# Fitting a minibinder to a DUF5329 protein

A tyrosine juts from a helix of the target, its aromatic ring flanked by lysines. Beside that helix, strands and loops supply polar groups and an exposed leucine. This site belongs to a DUF5329 domain-containing protein from Alteromonadales, and facing it is a three-helix minibinder of 73 residues.

Target sequence: MKITKAFMLCMILFPLSTVAQMSSEINHLLDYVEQSGCQYERNGSFHSAIDARAHITKKYKYYQDDIESTEDFIMYAASKSALSGKYYKIHCEGQNVVRSKDWLMIELNRFRQKLLSL

Starting binder: QEEEQIQQMLEIYLEDEDSVEYLELAEQKIKQYEEKIAKQEKNSEQSKKDKKMLKVLKMILEKLKEKIKEEQQ

In silico complex, binder last:
Amino acid sequence: MKITKAFMLCMILFPLSTVAQMSSEINHLLDYVEQSGCQYERNGSFHSAIDARAHITKKYKYYQDDIESTEDFIMYAASKSALSGKYYKIHCEGQNVVRSKDWLMIELNRFRQKLLSL
Amino acid sequence: QEEEQIQQMLEIYLEDEDSVEYLELAEQKIKQYEEKIAKQEKNSEQSKKDKKMLKVLKMILEKLKEKIKEEQQ
């Protein structure tokens, strides 16, 4: 019974920490998009990194009630066209073309590993 | 505001679906939503959401038709 009070305290604090972590991760990914200098391909049309950040931010605000994790943010706001279902693609000079979903998941994992190593 | 949410949806969808090649897809989606809504309980939360989407899809369709008309000049 010695651990009961400590266990209850940890459970109360855990949800608040998770929300703060998600906010930090989403802000990091938005900055990563804007600072990339890459072109976003949506349905065959090309958009600057700044325009891509603005578009993803609009979708994030719209889907906010459905987003409960950073993975949800990537899926709902940054992965694919709303009507056609075509995946967004990222065109960075000197790199292979990749899906926005995969590109952002790689960066999220890198960001999480960095925080864990501190 | 209901109108502000509709304008936000419209902006998102037009930025994604700005090509005339999606006109047929928009028409198919409109038909699907009309049939879905016809089977729903009136004024349910799901029916309200689907009616909002239907309104946006019709606005998208009208924009795509205008774009086609301009390209045929």
């Amino acid at each position: 019974m010695k651990i009961t009070k400590a266990f209850m305290l940890c459970m109360i604090l855990f949800p608040l920490s998770t929300v703060a972590q998600m906010s930090s991760e989403i802000n990091h990914l938005l900055d990563y998009v804007e600072q990339s200098g890459c072109q976003y391909e949506r349905n065959g049309s090309f958009h600057s990194a700044i325009d891509a950040r603005a578009h993803i931010t609009k979708k994030y605000k719209y889907y906010q009630d459905d987003i409960e994790s950073t993975e949800d943010f990537i899926m709902y706001a940054a992965s694919k066209s709303a009507l056609s279902g075509k995946y967004y693609k990222i065109h960075c000079e000197g790199q292979n073309v990749v899906r926005s979903k995969d590109w952002l998941m790689i960066e999220l994992n890198r960001f999480r590993q960095k925080l864990l190593s501190l | 505001q209901e109108e502000e949410q509709i304008q936000q949806m419209l902006e998102i969808y037009l930025e994604d679906e700005d090509s005339v090649e999606y006109l047929e897809l928009a028409e198919q989606k409109i038909k699907q939503y009309e049939e879905k809504i016809a089977k729903q309980e009136k004024n349910s939360e799901q029916s309200k959401k689907d009616k909002k989407m239907l309104k946006v899809l019709k606005m998208i369709l009208e924009k795509l038709k205008e774009k086609i008309k301009e390209e045929q000049q």

Every structure and every effect on binding described here is computed rather than measured. Each candidate mutates the working design, meaning the best binder so far, and replaces it only if predicted to be better.

## 1. Glu17Met

The Glu17Met change is predicted to be neutral for binding. From the binder's loop, Glu17 hydrogen-bonds to target Asn43 and the backbone of Leu83 and Ser84. Methionine's side chain cannot readily make these bonds, which suggests they are dispensable, although its placement is uncertain. The starting design stays.

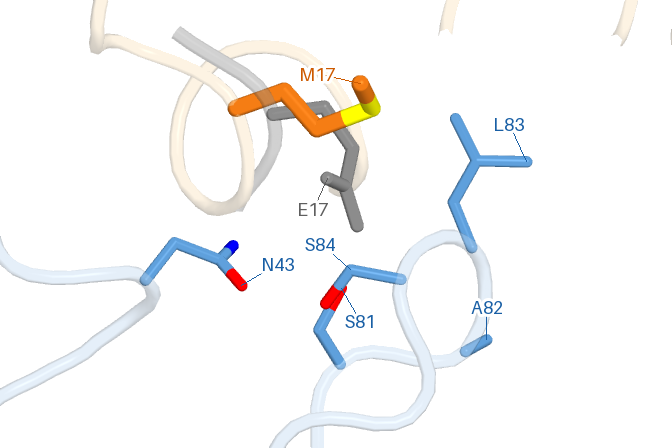
Glu17Met, with the old side chain in gray, the new one in orange, and target Asn43, Leu83 and Ser84 in blue. Only one of the repeated predictions is pictured each time, with dashes for its possible hydrogen bonds; some don't hold up in repeat predictions, and the text doesn't count them.

## 2. Glu11Arg

Here is the verdict on Glu11Arg: it is expected to bind worse. Glu11, on the binder's first helix, forms a salt bridge with target Lys58. The candidate has no reliable geometry, but reversing the charge plausibly turns attraction into repulsion.

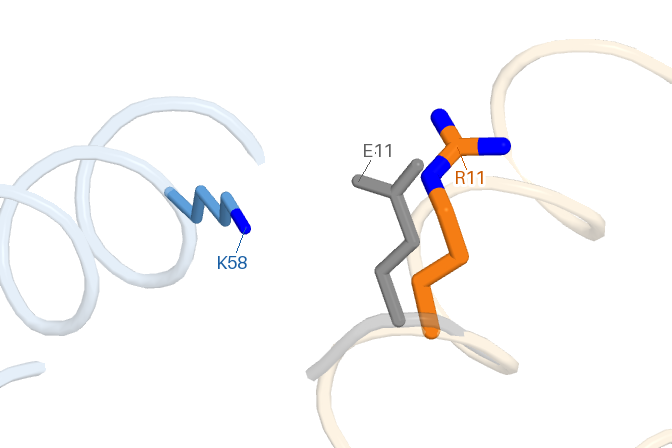
Glu11Arg beside target Lys58.

## 3. Ile12Tyr

One mutation is made, Ile12Tyr, and the predicted outcome is a decline in binding. Ile12, also on the first helix, nestles against target Lys58, Lys59 and Tyr62. The new ring cannot be placed with confidence, and may be too bulky for that space.

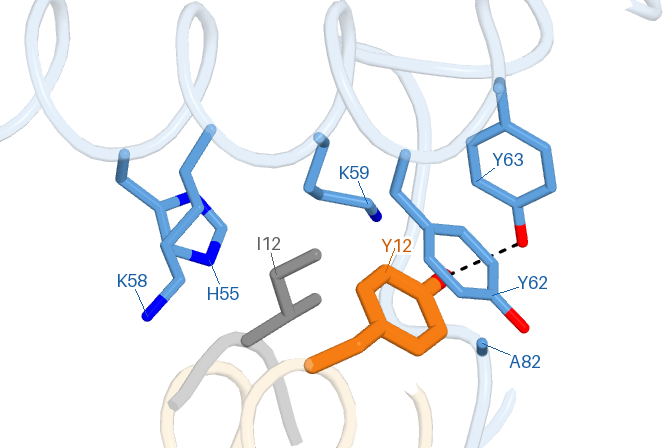
Ile12Tyr among target Lys58, Lys59, Tyr62 and Tyr63.

## 4. Ile12Val and Leu25Ala

Relative to the working design, Ile12Val with Leu25Ala is predicted to bind worse. Valine trims the side chain that meets the target's helix, while alanine shortens a second-helix residue resting on target Leu83 and Ser84. Lost nonpolar contact is a likely cause, but the new arrangement is unresolved and either mutation could be responsible.

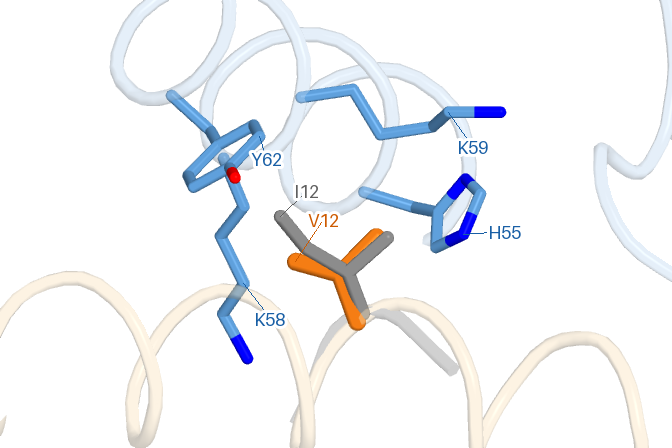
Ile12Val with target His55, Lys58, Lys59 and Tyr62.

## 5. Ile12Glu and Tyr13Ile

Carrying Ile12Glu and Tyr13Ile, the modelled complex appears less stable. Binder Tyr13 ordinarily lies against target Ala82 and Leu83, and neither replacement has a dependable position. Glutamate might seem a good partner for the target lysines around Ile12, but their stems are hydrocarbon and may prefer a nonpolar neighbor.

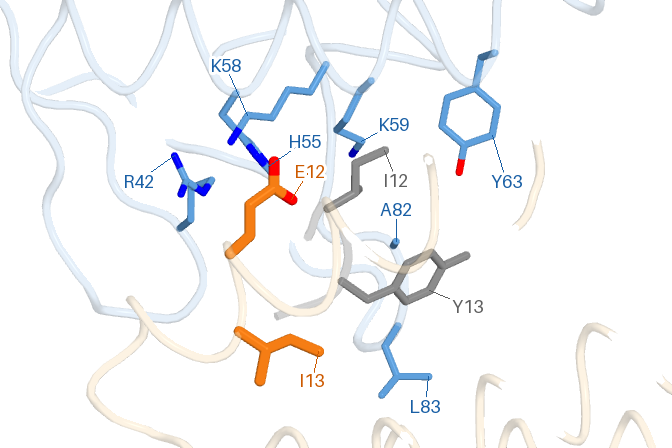
Ile12Glu and Tyr13Ile overlaid on the earlier pose, with target Lys58, Lys59, Ala82 and Leu83.

## 6. Gln8Leu

Where Gln8Leu is made, predicted affinity climbs. Gln8 has no lasting contact, whereas leucine reaches from the first helix to target Lys58, Lys61 and Tyr62, probably shielding the lysine stems and the ring from water. Elsewhere, binder Glu15 settles against target Lys58, and binder Tyr22 loses its hydrogen bond to target Asn43 and its contact with Ser84. Leu8 enters the working design.

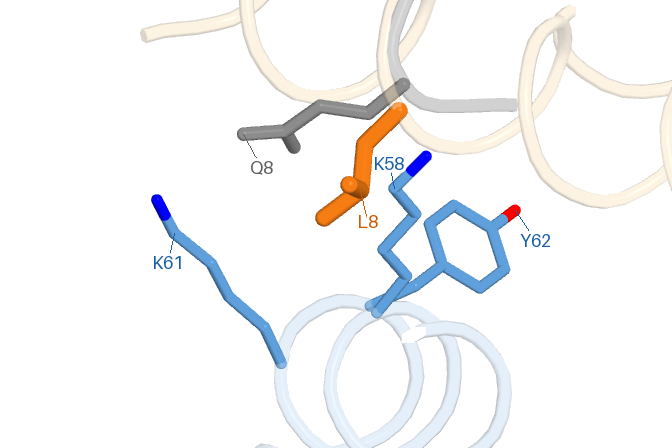
Gln8Leu with target Lys58, Lys61 and Tyr62.

## 7. Glu17His and Lys49His

The Glu17His and Lys49His changes are together computed to be neutral. His17 keeps the bonds to the target's backbone and lies along Ser81 to Ser84, while the bond to target Asn43 passes to binder Tyr22. On the third helix, His49 gives up a salt bridge with target Asp66. Gains and losses may cancel, and neither mutation is kept.

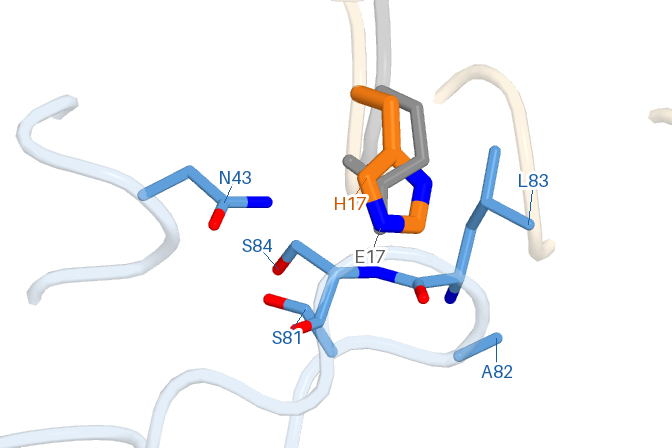
Glu17His with target Asn43 and Ser81 through Ser84.

## 8. Leu8Gln and Asp16Ser

For the Leu8Gln and Asp16Ser variant, the prediction is this: it binds far worse. At the end of the binder's first helix, Asp16 forms salt bridges with target Arg42 and Lys59 and hydrogen bonds with His55, Tyr88 and the Ala82 backbone. No trustworthy structure emerges, but a short, neutral serine probably weakens this network, adding to the cost of losing Leu8.

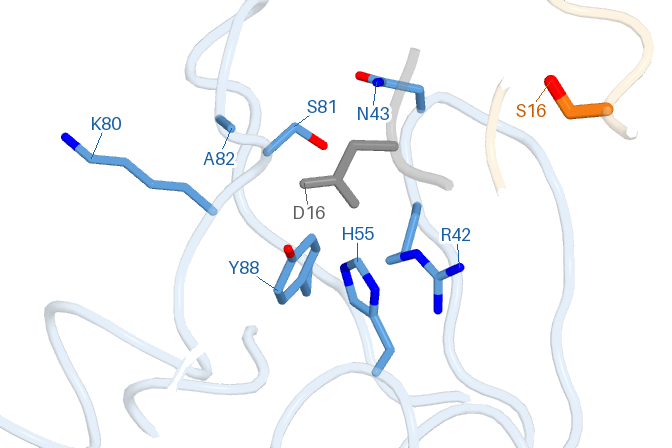
Asp16Ser overlaid on the earlier pose, with target Arg42, His55, Ala82 and Tyr88.

## 9. Glu15Trp

The binder receives Glu15Trp, and the computed result is weaker binding. Glu15, on the first helix, hydrogen-bonds to target His55 and pairs with the charge of Lys58. Where tryptophan would sit is unclear, but its large, uncharged ring seems a poor substitute in either role.

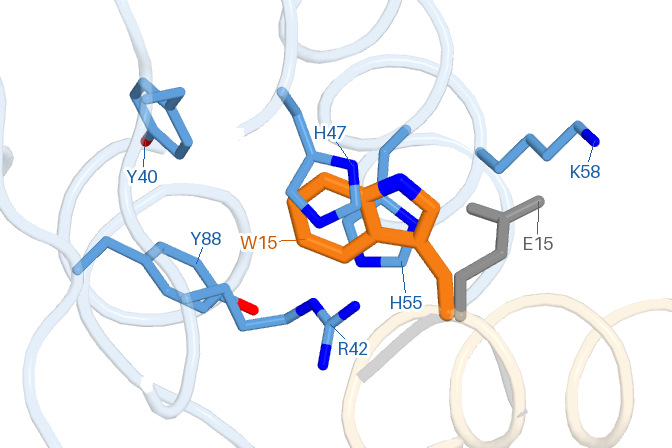
Glu15Trp near target Arg42, His47, His55 and Lys58.

## 10. Met9Trp and Ala26Ile

Compared with the working design, Met9Trp with Ala26Ile is expected to bind worse. Binder Met9 leans on target Tyr62, and Ala26, on the second helix, just grazes target Leu83. Both mutations add bulk, so crowding is possible, though there is no firm structure to confirm it.

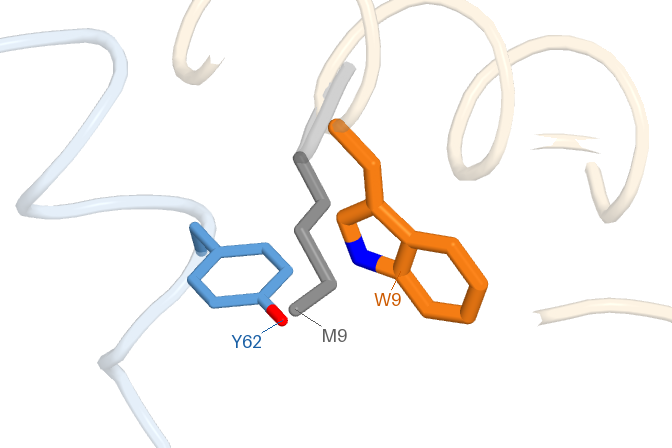
Met9Trp beside target Tyr62.

## 11. Asp16Ile, Tyr22His and Lys29Arg

With Asp16Ile, Tyr22His and Lys29Arg, the modelled complex appears far less stable. On the binder's second helix, Tyr22 normally touches target Asn43, and Lys29 touches target Leu83. The new contacts are uncertain. Isoleucine cannot reproduce the salt bridges of Asp16, making it the leading suspect, but the three effects are not separated.

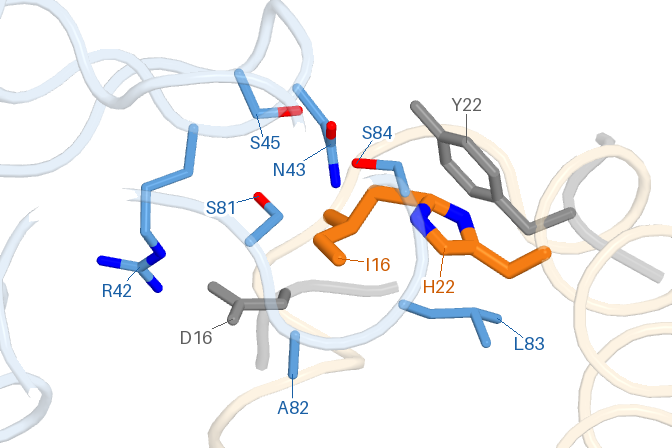
Asp16Ile and Tyr22His overlaid on the earlier pose, with target Arg42, Asn43 and Leu83.

## 12. Asp16Gln

Where Asp16Gln is made, predicted affinity falls steeply. This time binder position 16 changes alone. Glutamine can still hydrogen-bond, but offers no charge to target Arg42 and Lys59. Although the candidate finds no convincing fit, the result suggests that polarity is not enough here and a carboxylate is needed.

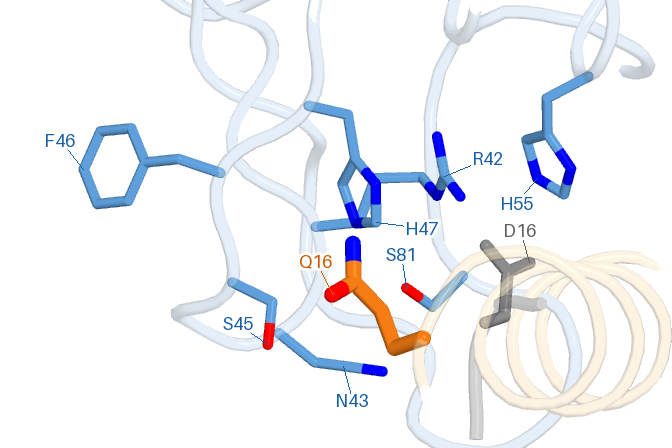
Asp16Gln overlaid on the earlier pose, with target Arg42, Asn43, His55 and Ser81.

## 13. Tyr13Phe and Asp16Glu

The Tyr13Phe and Asp16Glu changes are predicted to help binding. Phe13 still covers target Ala82 and Leu83, so the hydroxyl seems unnecessary. Glu16 loses the salt bridge to target Arg42, but keeps the one to Lys59, preserves the hydrogen bonds and now lies against His55. This fits a need for negative charge, though neither mutation can claim the gain alone. Both are carried forward.

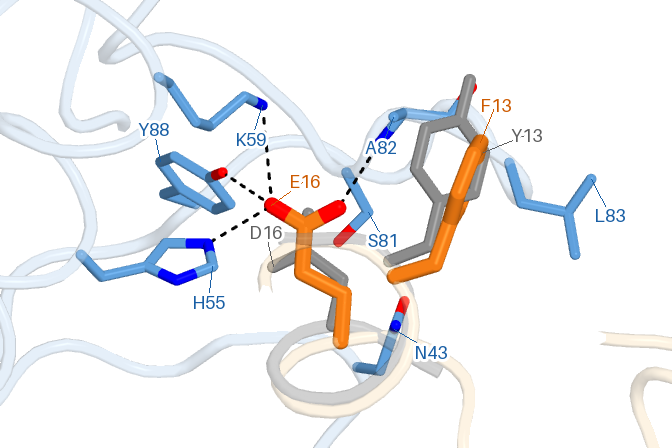
Asp16Glu and Tyr13Phe with target His55, Lys59, Ala82, Leu83 and Tyr88.

## 14. Gln32Glu and Glu45Lys

Here is how the Gln32Glu and Glu45Lys variant fares: it is predicted to bind better. These positions, on the binder's second and third helices, have no persistent target contact before or after the change. Binder Gln5 newly meets target Tyr62, but the contacts do not really explain the gain. Both mutations join the working design.

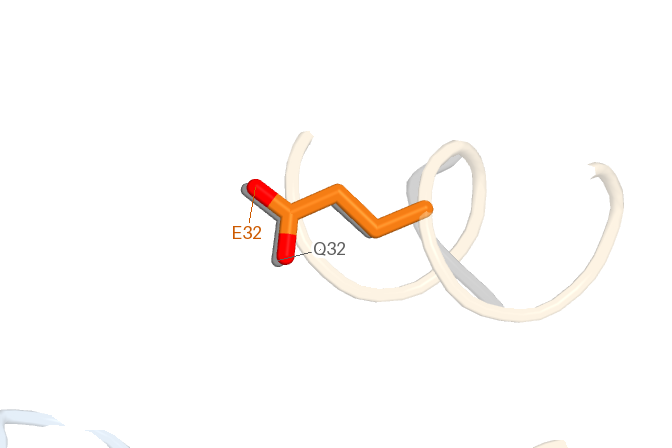
Gln32Glu, with no target residue near enough to draw.

## 15. Gln5Met, Asp18Gln and Lys52Ile

Three mutations are made, Gln5Met, Asp18Gln and Lys52Ile, and the computed outcome is improved binding. Met5 keeps the contact with target Tyr62, which Ile52, like the lysine before it, only brushes. A less polar setting may suit that ring. In the binder's loop, Gln18 gains contact with target Leu83, while Glu17 leaves it to hydrogen-bond with target Ser45. Binder Met9 also reaches target Tyr63. All three are kept, their separate shares unknown.

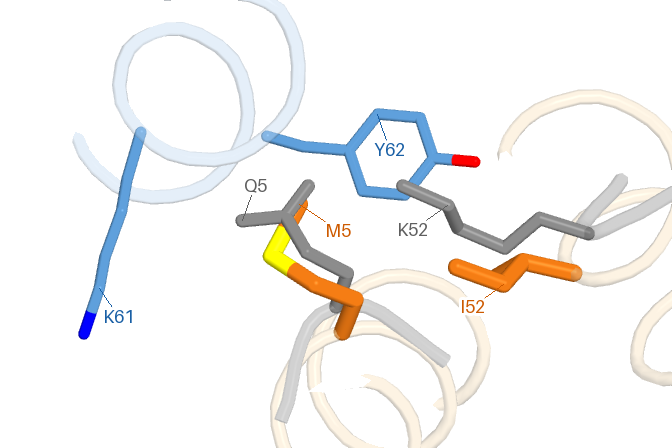
Gln5Met and Lys52Ile with target Lys61 and Tyr62.

## 16. Glu11Leu and Glu21Arg

Relative to the working design, Glu11Leu with Glu21Arg is predicted to bind far worse. Leucine cannot keep the salt bridge to target Lys58, and arginine puts positive charge where binder Glu21 skims target Lys86. The geometry is doubtful, but both mutations plausibly spoil the charge match with this lysine-rich surface.

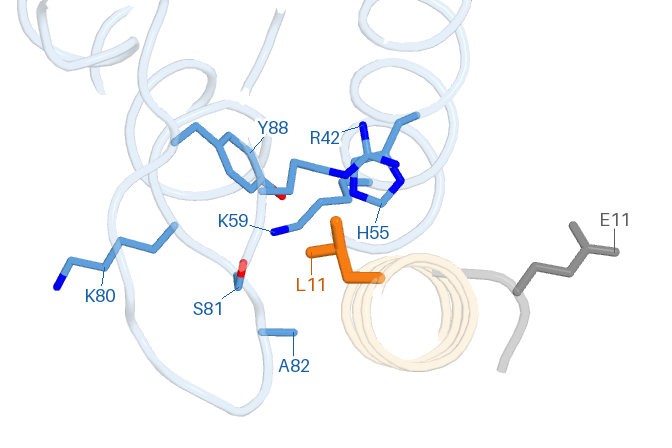
Glu11Leu overlaid on the earlier pose, with target Arg42, His55, Lys59 and Tyr88.

## 17. Glu11Gln and Met53Glu

Carrying Glu11Gln and Met53Glu, the computed complex looks much less stable. Gln11 still touches target Lys58, but the salt bridge is gone. Glu53, on the third helix, stays against target Tyr62 and adds a hydrogen bond to it. The lost charge at position 11 is a plausible cause, though contacts also shift elsewhere.

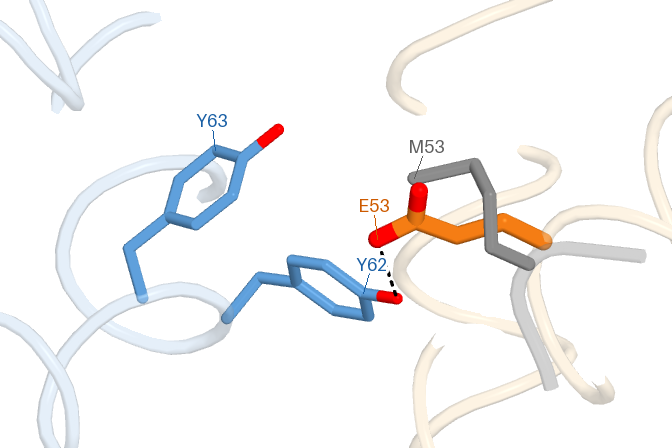
Met53Glu with target Tyr62 and Tyr63.

## 18. Tyr22Asp and Met53Glu

Where Tyr22Asp and Met53Glu are made, predicted affinity is roughly preserved. Asp22 trades the tyrosine's packing against target Asn43 and Ser84, and its bond to Lys86, for a hydrogen bond to Asn43. Glu53 again bonds to target Tyr62. Its apparent tolerance here points toward Glu11Gln as the previous candidate's main problem. The working design is unchanged.

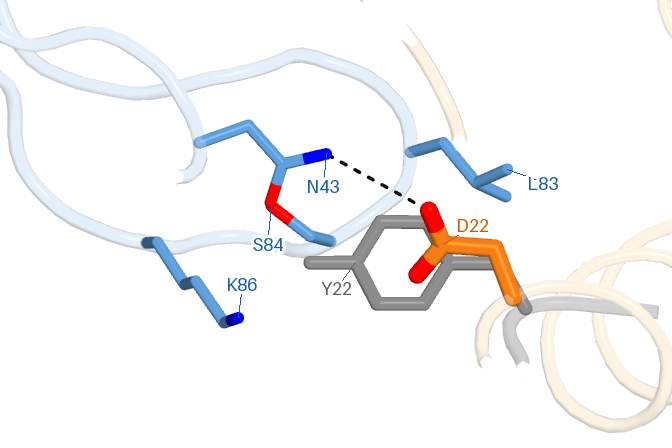
Tyr22Asp with target Asn43, Leu83, Ser84 and Lys86.

## 19. Glu17Ser, Met53Glu and Ile68Lys

The combination of Glu17Ser, Met53Glu and Ile68Lys is predicted to hurt binding. Ser17 loses the hydrogen bond to target Ser45, Glu53 bonds to target Tyr62, and Lys68 makes no regular contact. Binder Met9, Gln18 and Tyr22 slip from target Tyr63, Leu83 and Ser84, respectively. The loop may loosen, or losing Ile68 may disturb the binder's fold, but no cause is isolated.

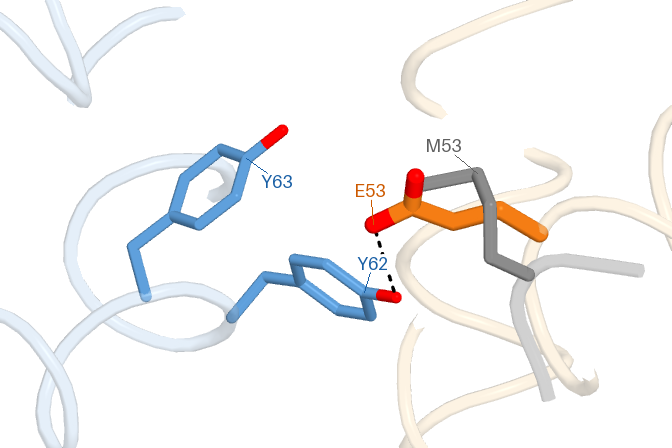
Met53Glu beside target Tyr62 and Tyr63.

## The final design

Candidate 15 is the best overall and is predicted to bind far better than the start. It carries Gln5Met, Gln8Leu, Tyr13Phe, Asp16Glu, Asp18Gln, Gln32Glu, Glu45Lys and Lys52Ile.

Final binder: QEEEMIQLMLEIFLEEEQSVEYLELAEQKIKEYEEKIAKQEKNSKQSKKDKIMLKVLKMILEKLKEKIKEEQQ

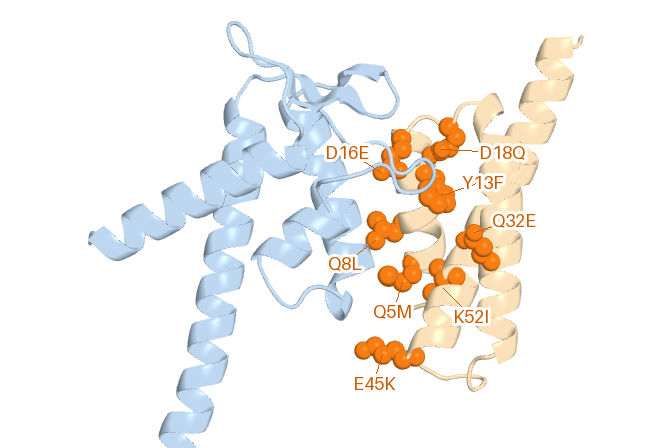
The final complex, with the target in pale blue, the binder in pale orange and the side chains that differ from the start as orange spheres.

## What this target wants from a binder

The predictions favor an interface carried by the binder's first helix. Nonpolar side chains at positions 5, 8, 9 and 12 surround target Tyr62 and the neighboring lysine stems, with Leu8 the one individually demonstrated gain. Isoleucine fares best of the residues tried at 12, and an aromatic ring at 13 covers target Ala82 and Leu83.

They also favor acids on that helix: glutamate at 11 and 15 for target Lys58, and aspartate or glutamate at 16 for target Lys59, His55 and Tyr88. At the rim, the final model pairs binder Glu4, Lys45 and Lys49 with target Lys61, Asp65 and Asp66, respectively, though none of these pairs is tested alone. Binder positions 17 and 22 appear to accept some variation.

Above all, the predictions argue against removing the negative charge at binder position 16 or 11. They also disfavor large rings at 12 and 15, and possibly at 9.